# Design review: a minibinder against a UspA domain-containing protein

The target is a UspA domain-containing protein from Halobacteria.

Target sequence: MHTILLPVDESEARATRAAETVIGLPGGPDEKAVVLVNVSESTKQPWLREFETQRAEGKSNPELPDSTNAAYELLTEHGIDVDTRLERGDVTEQILAVADDIDADNIIMSGRKKSAAGKMLFGSVTQSVLLESTRPVTVLLDES

Starting binder sequence: SPPIIIAVYFDKKEAERALEIHRKAAGDPDGYVLYELMEKKKKIYVVVERGVSKEFLNYLENN

Structure prediction before any mutation:
């Protein structure tokens, strides 16, 4: 069993692309387990408060933000074991903390290749995770 | 088109195992390569498909 931490943000398109890539990685769907983590830097996001309330009420499947739910549905449709974490605080710190908590075998991050100069762009969170992680990190570079 | 996959490891044996897995899945014993480089004074091992631009290596080394 290979445990993958997959951070997701507000973009359903990015979350779906990352999930599709996980599905296509080597190994069958029963050989992978994914933990989706969505980190909010603000306590003003309503979905986080609602999620925490639902979990405190003992619900086994609380409502998820749209982007997290899209990745969840796609991965489960392909037979991959999926769990979710909705966290608050510094994005890099929470990604690394969740990775340690679940004993992740890999952390999947996103990046882009800028078209004008051909330079690669790893967002600041991806750069920070690469610098601070002691666990493998896989960067997905889109050509857009 | 699918994204470029750049897999970064901190243990050489783990990277070598990943290289073999990717090569076998692709059916191409030369389809992936392993690079050893320094990122901010720590050694890392990067597994990536052959032919991917090496500009990402410079990006990693210069951070």
């Amino acid at each position: 069993m290979h445990t993958i931490l997959l951070p997701v943000d507000e973009s359903e398109a990015r979350a779906t692309r990352a999930a599709e890539t996980v599905i296509g990685l080597p190994g069958g769907p029963d050989e992978k387990a994914v933990v989706l983590v969505n980190v909010s830097e603000s306590t003003k996001q309503p979905w986080l408060r609602e999620f925490e309330t639902q979990r405190a009420e003992g619900k086994s499947n609380p409502e998820l933000p749209d982007s997290t739910n899209a990745a969840y549905e796609l991965l489960t449709e392909h037979g991959i074991d999926v769990d979710t974490r909705l966290e608050r605080g510094d994005v890099t710190e929470q990604i690394l903390a969740v990775a340690d908590d679940i004993d992740a075998d890999n952390i999947i991050m996103s990046g882009r290749k800028k078209s004008a100069a051909g330079k690669m762009l790893f967002g600041s969170v991806t750069q920070s995770v690469l610098l601070e992680s002691t666990r493998p990190v896989t960067v997905l570079l889109d050509e857009s | 088109s699918p994204p470029i996959i750049i897999a970064v490891y901190f243990d050489k044996k783990e990277a070598e195992r990943a290289l073999e897995i990717h090569r076998k899945a692709a059916g191409d014993p030369d389809g992936y390569v392993l690079y050893e480089l320094m990122e901010k004074k720590k050694k890392i091992y990067v597994v990536v498909e052959r032919g991917v631009s090496k500009e990402f290596l410079n990006y990693l080394e210069n951070n």

Every structure and outcome here reflects a computed view of the interface, not a laboratory measurement.

## The first strand and its flanking loops

The I6N, F10S candidate is predicted to bind less tightly than the starting design, which remains the reference. Originally, binder Ile6 in the first strand pairs its backbone with target Val139 and rests against Leu141, while binder Phe10 covers the target loop from Ser133 to Arg135. With both made polar, the strand slips by two residues: binder Asn6, Val8 and Ser10 pair with target Leu141, Val139 and Val137. One or both of the original side chains probably help set the register.

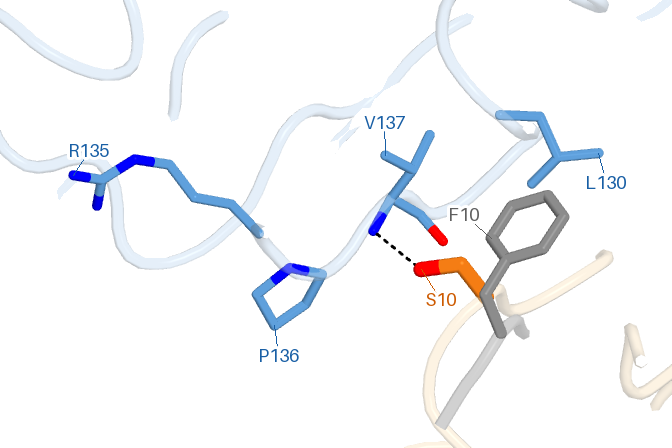
F10S near target Leu130, Arg135, Pro136 and Val137, with the old binder laid onto the new pose; the old side chain is gray, the new one orange and the target residues blue. Dashes in these pictures mark polar contacts in a single prediction; the text counts only contacts that most of the models share.

Bearing P2R, the binder is predicted to bind more strongly, and this candidate becomes the reference. Pro2, in the binder's N-terminal loop, only grazes target Arg17, and Arg2 has no lasting partner. The changes lie further along: binder Ile5 replaces Pro3 against target Leu140, and binder Phe10 reaches target Val137. Removing a rigid proline may let the strand settle differently, but no direct contact explains the gain.

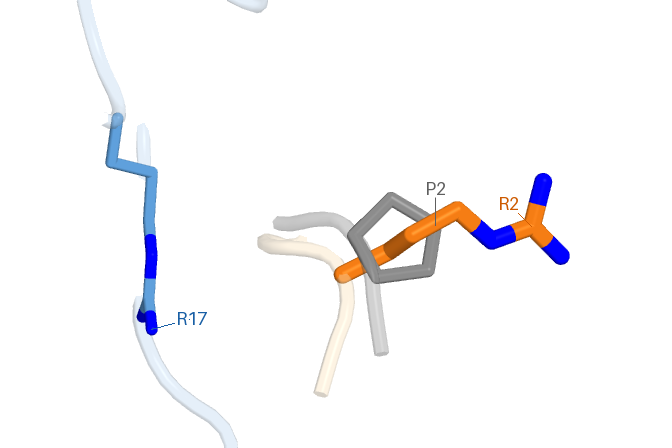
P2R beside target Arg17.

Consider P3V with K42Y. Predicted affinity falls sharply, and neither mutation is kept. In the reference, binder Pro3 leans on target Arg17, and Lys42, in the binder's third strand, hydrogen-bonds to the backbone of target Leu130, Leu131 and Ser133. A lysine amine suits the exposed carbonyls at the end of a helix, an arrangement tyrosine would struggle to copy. The candidate cannot be placed reliably on the target, so this reading rests on the old contacts alone.

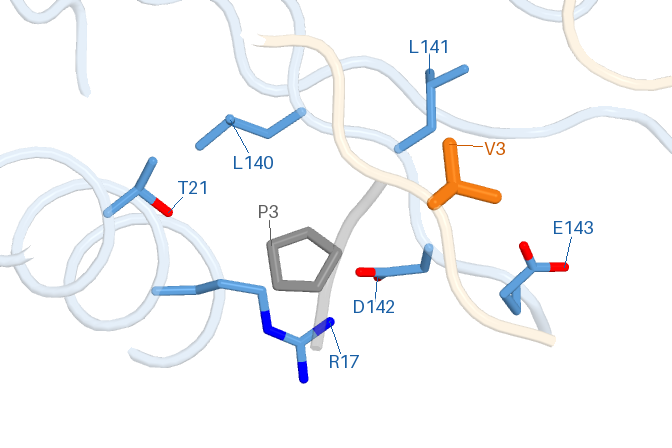
P3V near target Arg17, Thr21 and Leu140 to Glu143, with the variant laid onto the earlier design's pose.

According to the structural model, P3I with Y9F greatly decreases binding, so the reference stands. Binder Ile3 keeps target Arg17 and adds Leu140 and Asp142, and binder Arg2 forms a salt bridge with target Glu143. Binder Phe9 sits on target Pro136 as the tyrosine does. However, binder Ile5 leaves target Thr21 and Leu140, and binder Phe10 leaves target Val137. The extra contacts at the tip may come at the expense of more useful packing along the strand.

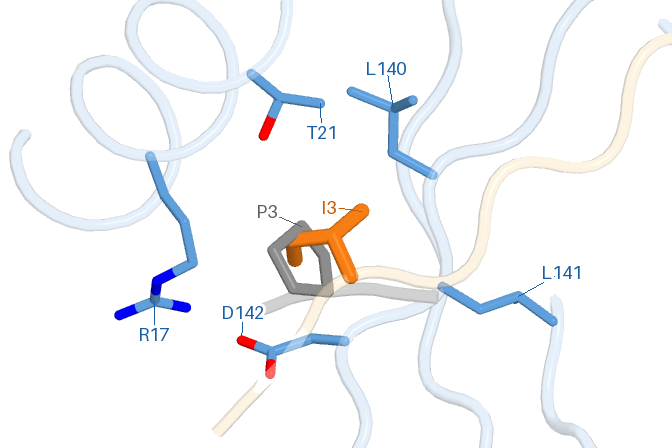
P3I among target Arg17, Thr21, Leu140 and Asp142.

## The sheet and the target helix around Leu130

The E39S, Y59H candidate is expected to bind less tightly than the reference and is set aside. Glu39, in the binder's second strand, hydrogen-bonds to target Gln127, whereas the shorter serine finds no regular partner. In the binder's second helix, His59 takes up a bond to target Gln127 and keeps target Phe122, but lacks the tyrosine's contact with target Leu121. Binder residues 3 to 5 also rearrange their packing, so the loss has no single clear source.

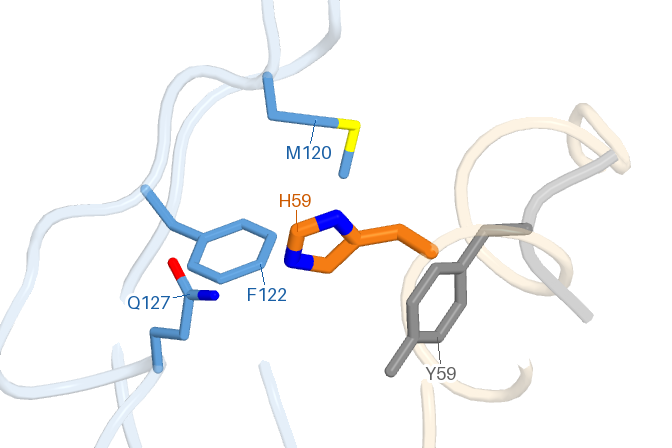
Y59H near target Met120, Phe122 and Gln127, with the old binder laid onto the new pose.

With I6W and K42F, the binder is predicted to bind far less strongly, and both are dropped. Binder Ile6 normally lies against target Leu141 in the middle of the paired strand, where tryptophan may be too bulky. Binder Phe42 has no side-chain donor to replace the lysine's hydrogen bonds to the target backbone. Either could be responsible, and the prediction gives no dependable bound arrangement to inspect.

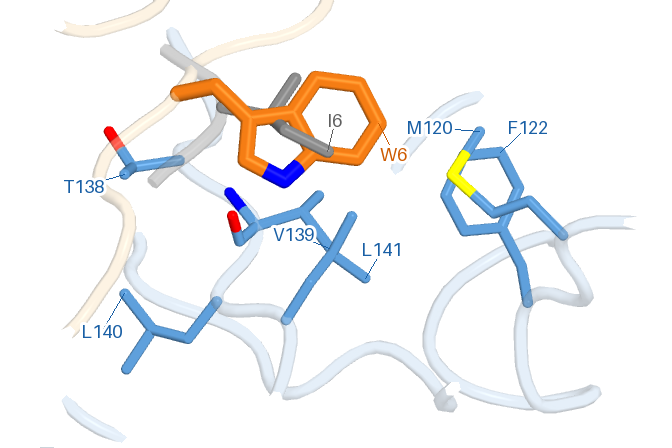
I6W near target Met120, Phe122, Val139 and Leu141.

Take P3D with I4N. Modelled affinity is much lower, and the reference is unchanged. Binder Asp3 gives up the proline's contact with target Arg17 and only brushes target Lys113. Binder Asn4 preserves the backbone pairing with target Leu141 and adds a hydrogen bond to Lys113. Elsewhere, binder Ile5, Phe10 and Glu39 lose target Leu140, Val137 and Gln127, respectively. The new polar contact appears to be poor compensation for these losses.

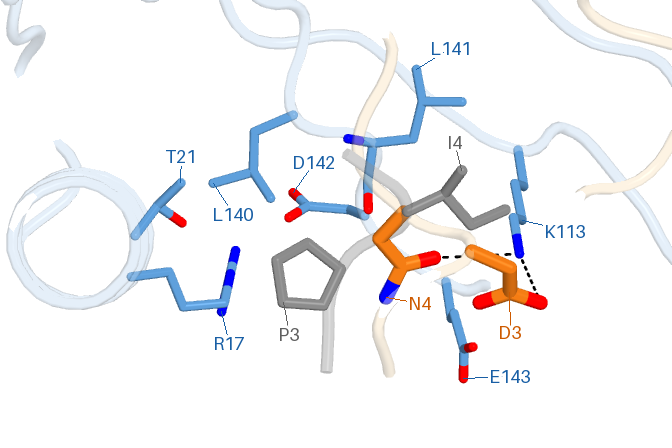
P3D and I4N near target Arg17, Lys113, Leu141 and Glu143.

In the model, V8A with E14K decreases binding severely, and the pair is discarded. Binder Val8 pairs its backbone with target Val137 and sets its side chain against target Leu130. Alanine offers less hydrophobic surface and is less inclined to form a strand. Glu14, in the binder's first helix, hardly reaches target Pro136. That makes V8A the likelier cause, although the charge reversal is not tested separately and the candidate's placement is uncertain.

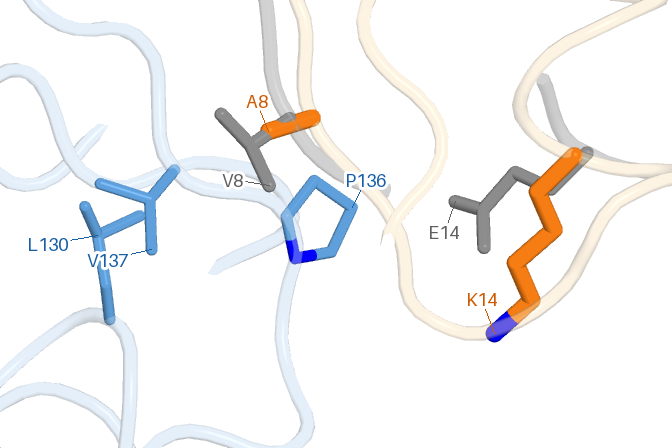
V8A and E14K near target Leu130, Pro136 and Val137, with the variant laid onto the earlier design's pose.

The I6R, K40G candidate is predicted to bind far less tightly than the reference and is not retained. Arginine brings a charge to the hydrophobic site that binder Ile6 occupies beside target Leu141. Glycine removes the binder loop side chain that lies along target Leu131. No trustworthy complex emerges, so the cost of burying a charge is only a plausible explanation.

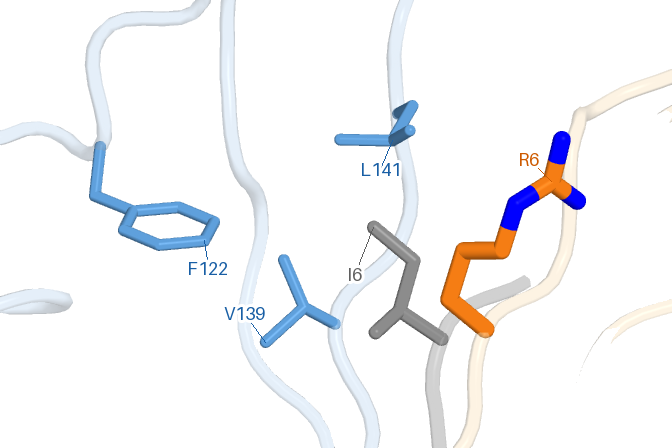
I6R near target Phe122, Val139 and Leu141.

## The binder's helices and the target loops

Carrying I21M and E39A, the binder has essentially unchanged predicted strength, and the reference stays. Met21, in the binder's first helix, covers target Pro26 as isoleucine does, one hydrophobic side chain standing in for another. Binder Ala39 cannot hydrogen-bond to target Gln127, but binder Tyr59 picks up that partner, which may offset the loss.

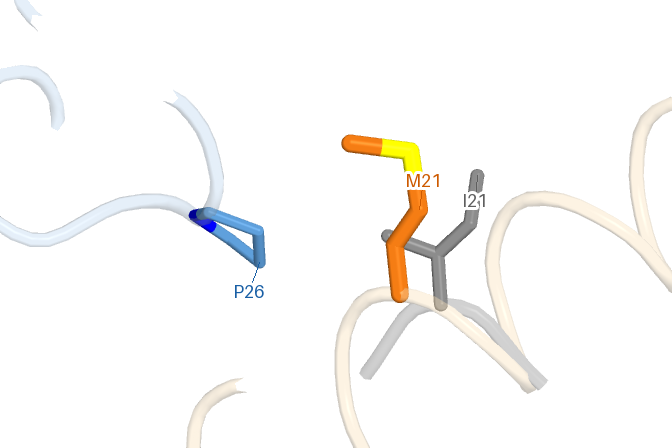
I21M beside target Pro26.

Consider A7M with F56I. Computed affinity rises, and this candidate, which also carries P2R, becomes the reference. Ala7, in the binder's first strand, scarcely reaches target Val137 and Thr138, whereas the longer methionine settles against Thr138. In the binder's second helix, Ile56 exchanges the phenylalanine's contacts with target Leu121 and Phe122 for Leu141, and binder Tyr59 gains target Met120 and Gln127. Better hydrophobic fit is a reasonable inference, though neither mutation can take the credit alone.

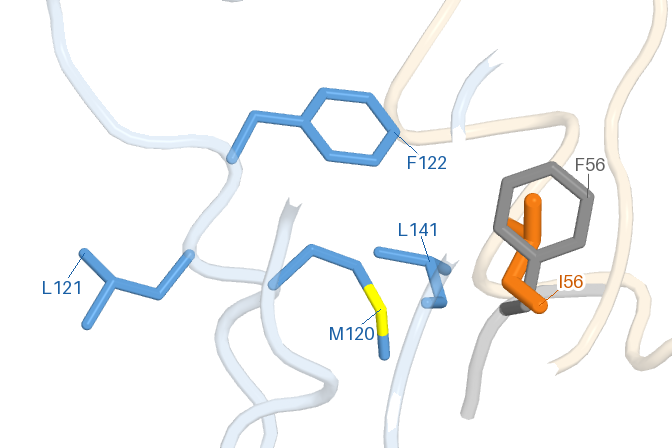
F56I among target Met120, Leu121, Phe122 and Leu141.

According to the model, I6Y with Y59V decreases binding, so neither is carried forward. Binder Ile6 now touches both Phe122 and Leu141 of the target; tyrosine keeps Leu141 and the backbone pairing but loses Phe122. Binder Val59 retains target Phe122 while giving up Met120 and the hydrogen bond to Gln127. The result fits a preference for isoleucine at binder position 6, but does not isolate it.

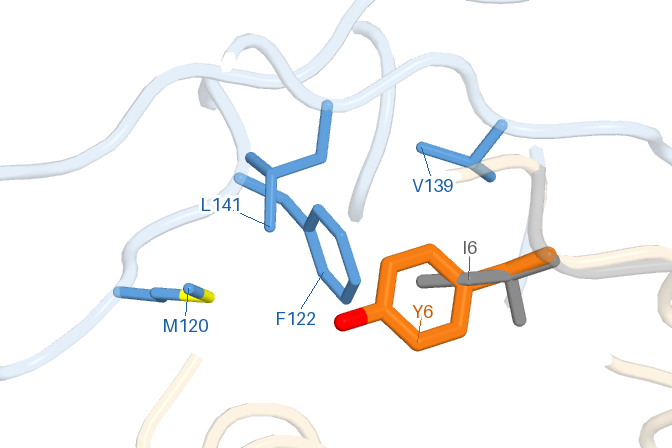
I6Y near target Met120, Phe122, Val139 and Leu141.

## The surfaces around target Leu131, Met120 and Pro26

The K40G, R50K candidate is predicted to bind about as tightly as the reference, which stays in place. Binder Gly40 loses the contact with target Leu131, and binder loop position 50 engages the target with neither side chain. Binder Lys42 regains a hydrogen bond to the backbone of target Leu130. Binder Lys40 thus seems dispensable, which points to I6R as the main liability in the earlier I6R, K40G candidate.

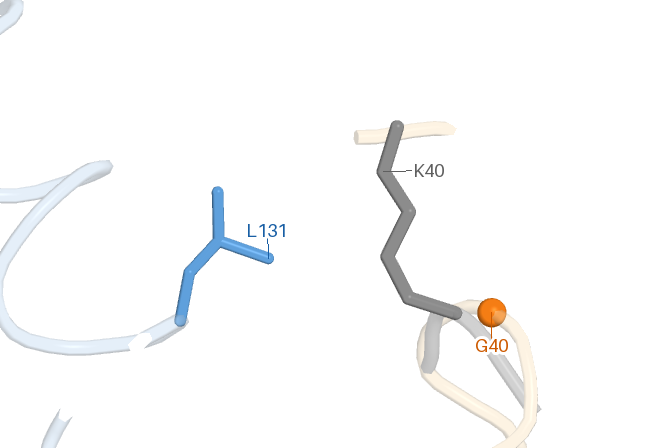
K40G beside target Leu131.

Bearing F10Y and Y59Q, the binder shows much the same modelled strength, and the pair is not adopted. Binder Tyr10 still covers target Ser133 to Arg135, adding Pro136 and a hydrogen bond to the Leu130 backbone. Binder Gln59 leaves target Met120, Phe122 and Gln127 for Leu121 and the backbone of Lys119. Either both sites are tolerant or a gain at one cancels a loss at the other.

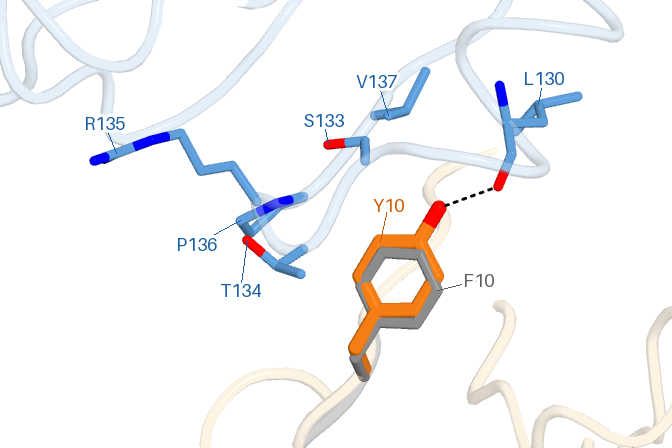
F10Y near target Leu130 and Ser133 to Val137.

Take E39G with Y59D. Predicted affinity is neither clearly raised nor lowered, and the reference holds. Binder Gly39 loses the glutamate's contact with target Leu131, and binder Asp59 trades the tyrosine's partners for target Leu121. Binder Lys42 adds a hydrogen bond to the backbone of target Ser133. Neither replaced side chain looks essential in this background, which argues against blaming earlier losses simply on the removal of binder Tyr59.

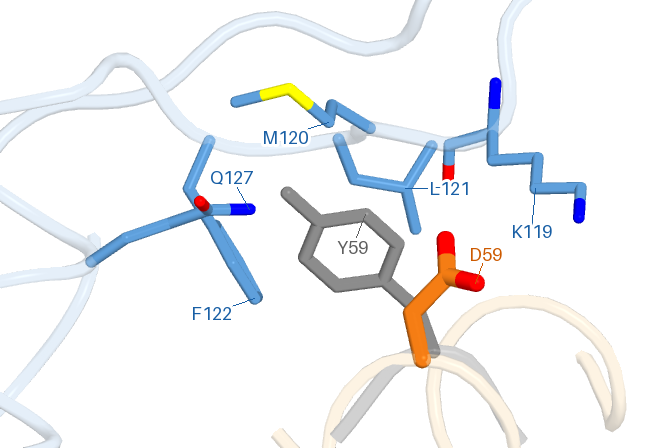
Y59D near target Lys119 to Phe122 and Gln127.

The model indicates that H22W with I56A decreases binding, and the candidate is set aside. Trp22, in the binder's first helix, keeps the histidine's contact with target Pro26 and extends to Leu25. Binder Ala56, however, loses target Leu141 and only skims Met120, while binder Pro3 comes away from target Arg17. Shrinking position 56 may cost more than the larger ring supplies, although the tryptophan could itself be unfavorable.

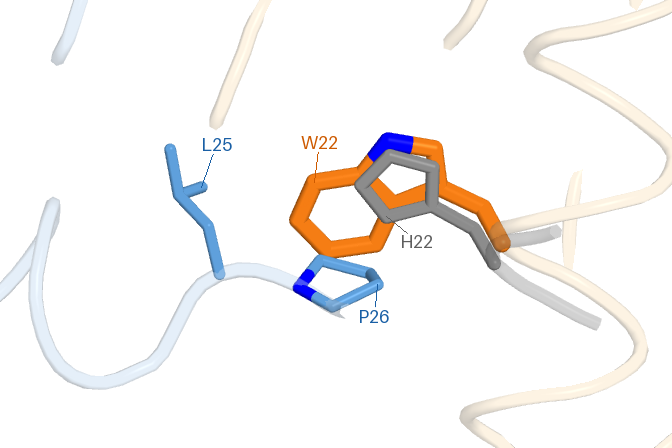
H22W beside target Leu25 and Pro26.

## The loops at either end of the first strand

The F10L candidate is expected to bind about as tightly as the reference, so the binder keeps Phe10. Leucine touches only target Thr134, where the ring spans Ser133 to Arg135. Elsewhere, binder Glu39 and Lys42 gain contacts with the target helix, while binder Tyr59 loses target Gln127 and binder Leu60 loses target Phe122. This single mutation suggests that position 10 does not need an aromatic ring.

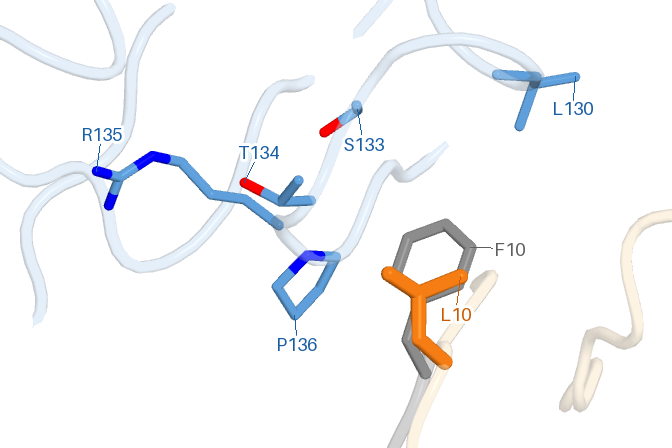
F10L near target Leu130 and Ser133 to Pro136.

With P3V alone, the binder's predicted strength is about the same, and the proline is retained. Valine, similarly compact and nonpolar, meets the same target residues, Arg17 and Leu140, and binder Arg2 gains a backbone pairing with target Glu143. This tolerance suggests that K42Y drives the large loss in the P3V, K42Y candidate, although the two comparisons use different references.

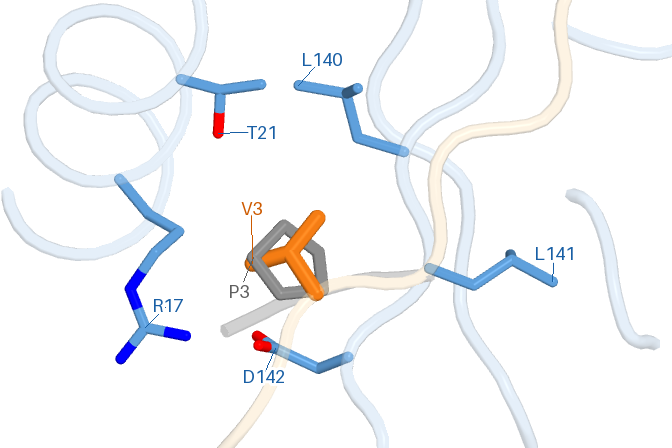
P3V among target Arg17, Thr21, Leu140 and Asp142.

## The second strand and second helix

Consider E39M with E61F. Predicted affinity is raised, and this candidate becomes the reference. Binder Met39 lies against both Leu130 and Leu131 of the target, where glutamate reaches only Leu131. Binder Glu61 has no consistent partner, but Phe61 meets target Phe122 and Leu130. Nearby, binder Leu60 gains target Met120, binder Ile56 leaves target Leu141, and binder Tyr59 leaves target Met120 and Phe122. Nonpolar side chains probably suit this hydrophobic patch better than carboxylates do, though their separate contributions are unknown.

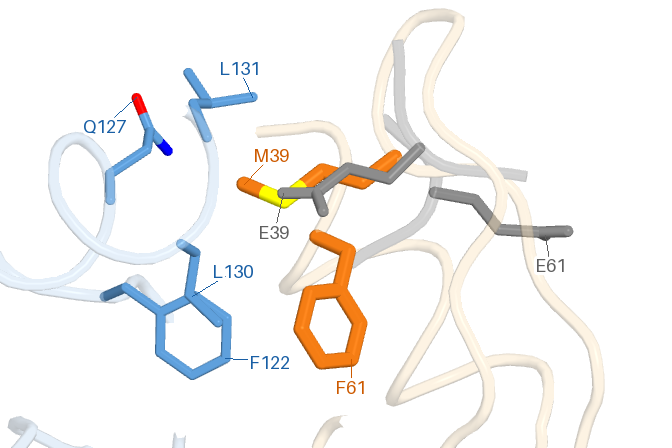
E39M and E61F near target Phe122, Gln127, Leu130 and Leu131.

## What the target wants from a binder

The best design overall carries P2R, A7M, E39M, F56I and E61F. It is predicted to bind far better than the start, and its interface is modelled with confidence.

Final binder sequence: SRPIIIMVYFDKKEAERALEIHRKAAGDPDGYVLYELMMKKKKIYVVVERGVSKEILNYLFNN

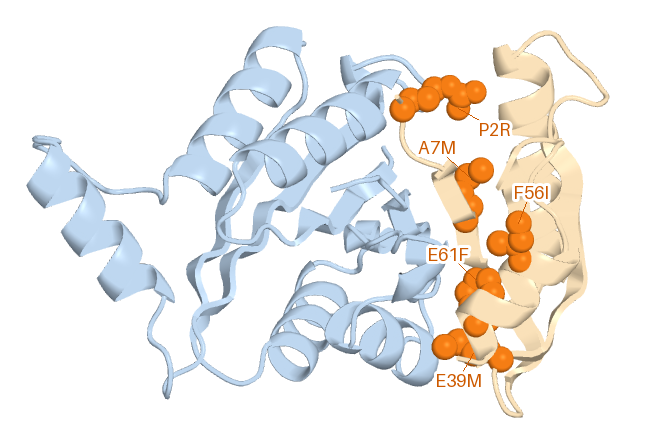
The whole final complex, with the target pale blue, the binder pale orange and the side chains that differ from the start as orange spheres.

The predictions favor a binder strand whose positions 4, 6 and 8 pair with the backbone of target Leu141, Val139 and Val137. Branched hydrophobic residues suit these sites: Ile4, Ile6 and Val8. Every candidate that replaces one of them fares worse, though always alongside a second mutation. Polar, charged or bulky aromatic residues at position 6, and alanine at position 8, are best avoided.

Beside the strand, the predictions favor hydrophobic coverage of target Met120, Phe122, Leu130, Leu131 and Leu141, supplied by binder Met39, Ile56, Leu60 and Phe61, together with binder Met7 against target Thr138. They also favor keeping binder Lys42 to donate hydrogen bonds to the end of the target helix. Both candidates with an aromatic residue there fare far worse.

At the edges, the models prefer arginine to proline at binder position 2 and accept proline or valine at position 3, while the pairs containing isoleucine or aspartate there do poorly. Binder position 10 accepts phenylalanine, leucine or, in a paired change, tyrosine, and binder positions 21, 22 and 25 cover target Pro26. Binder positions 40, 50 and, in some combinations, 59 appear to leave the most room for change.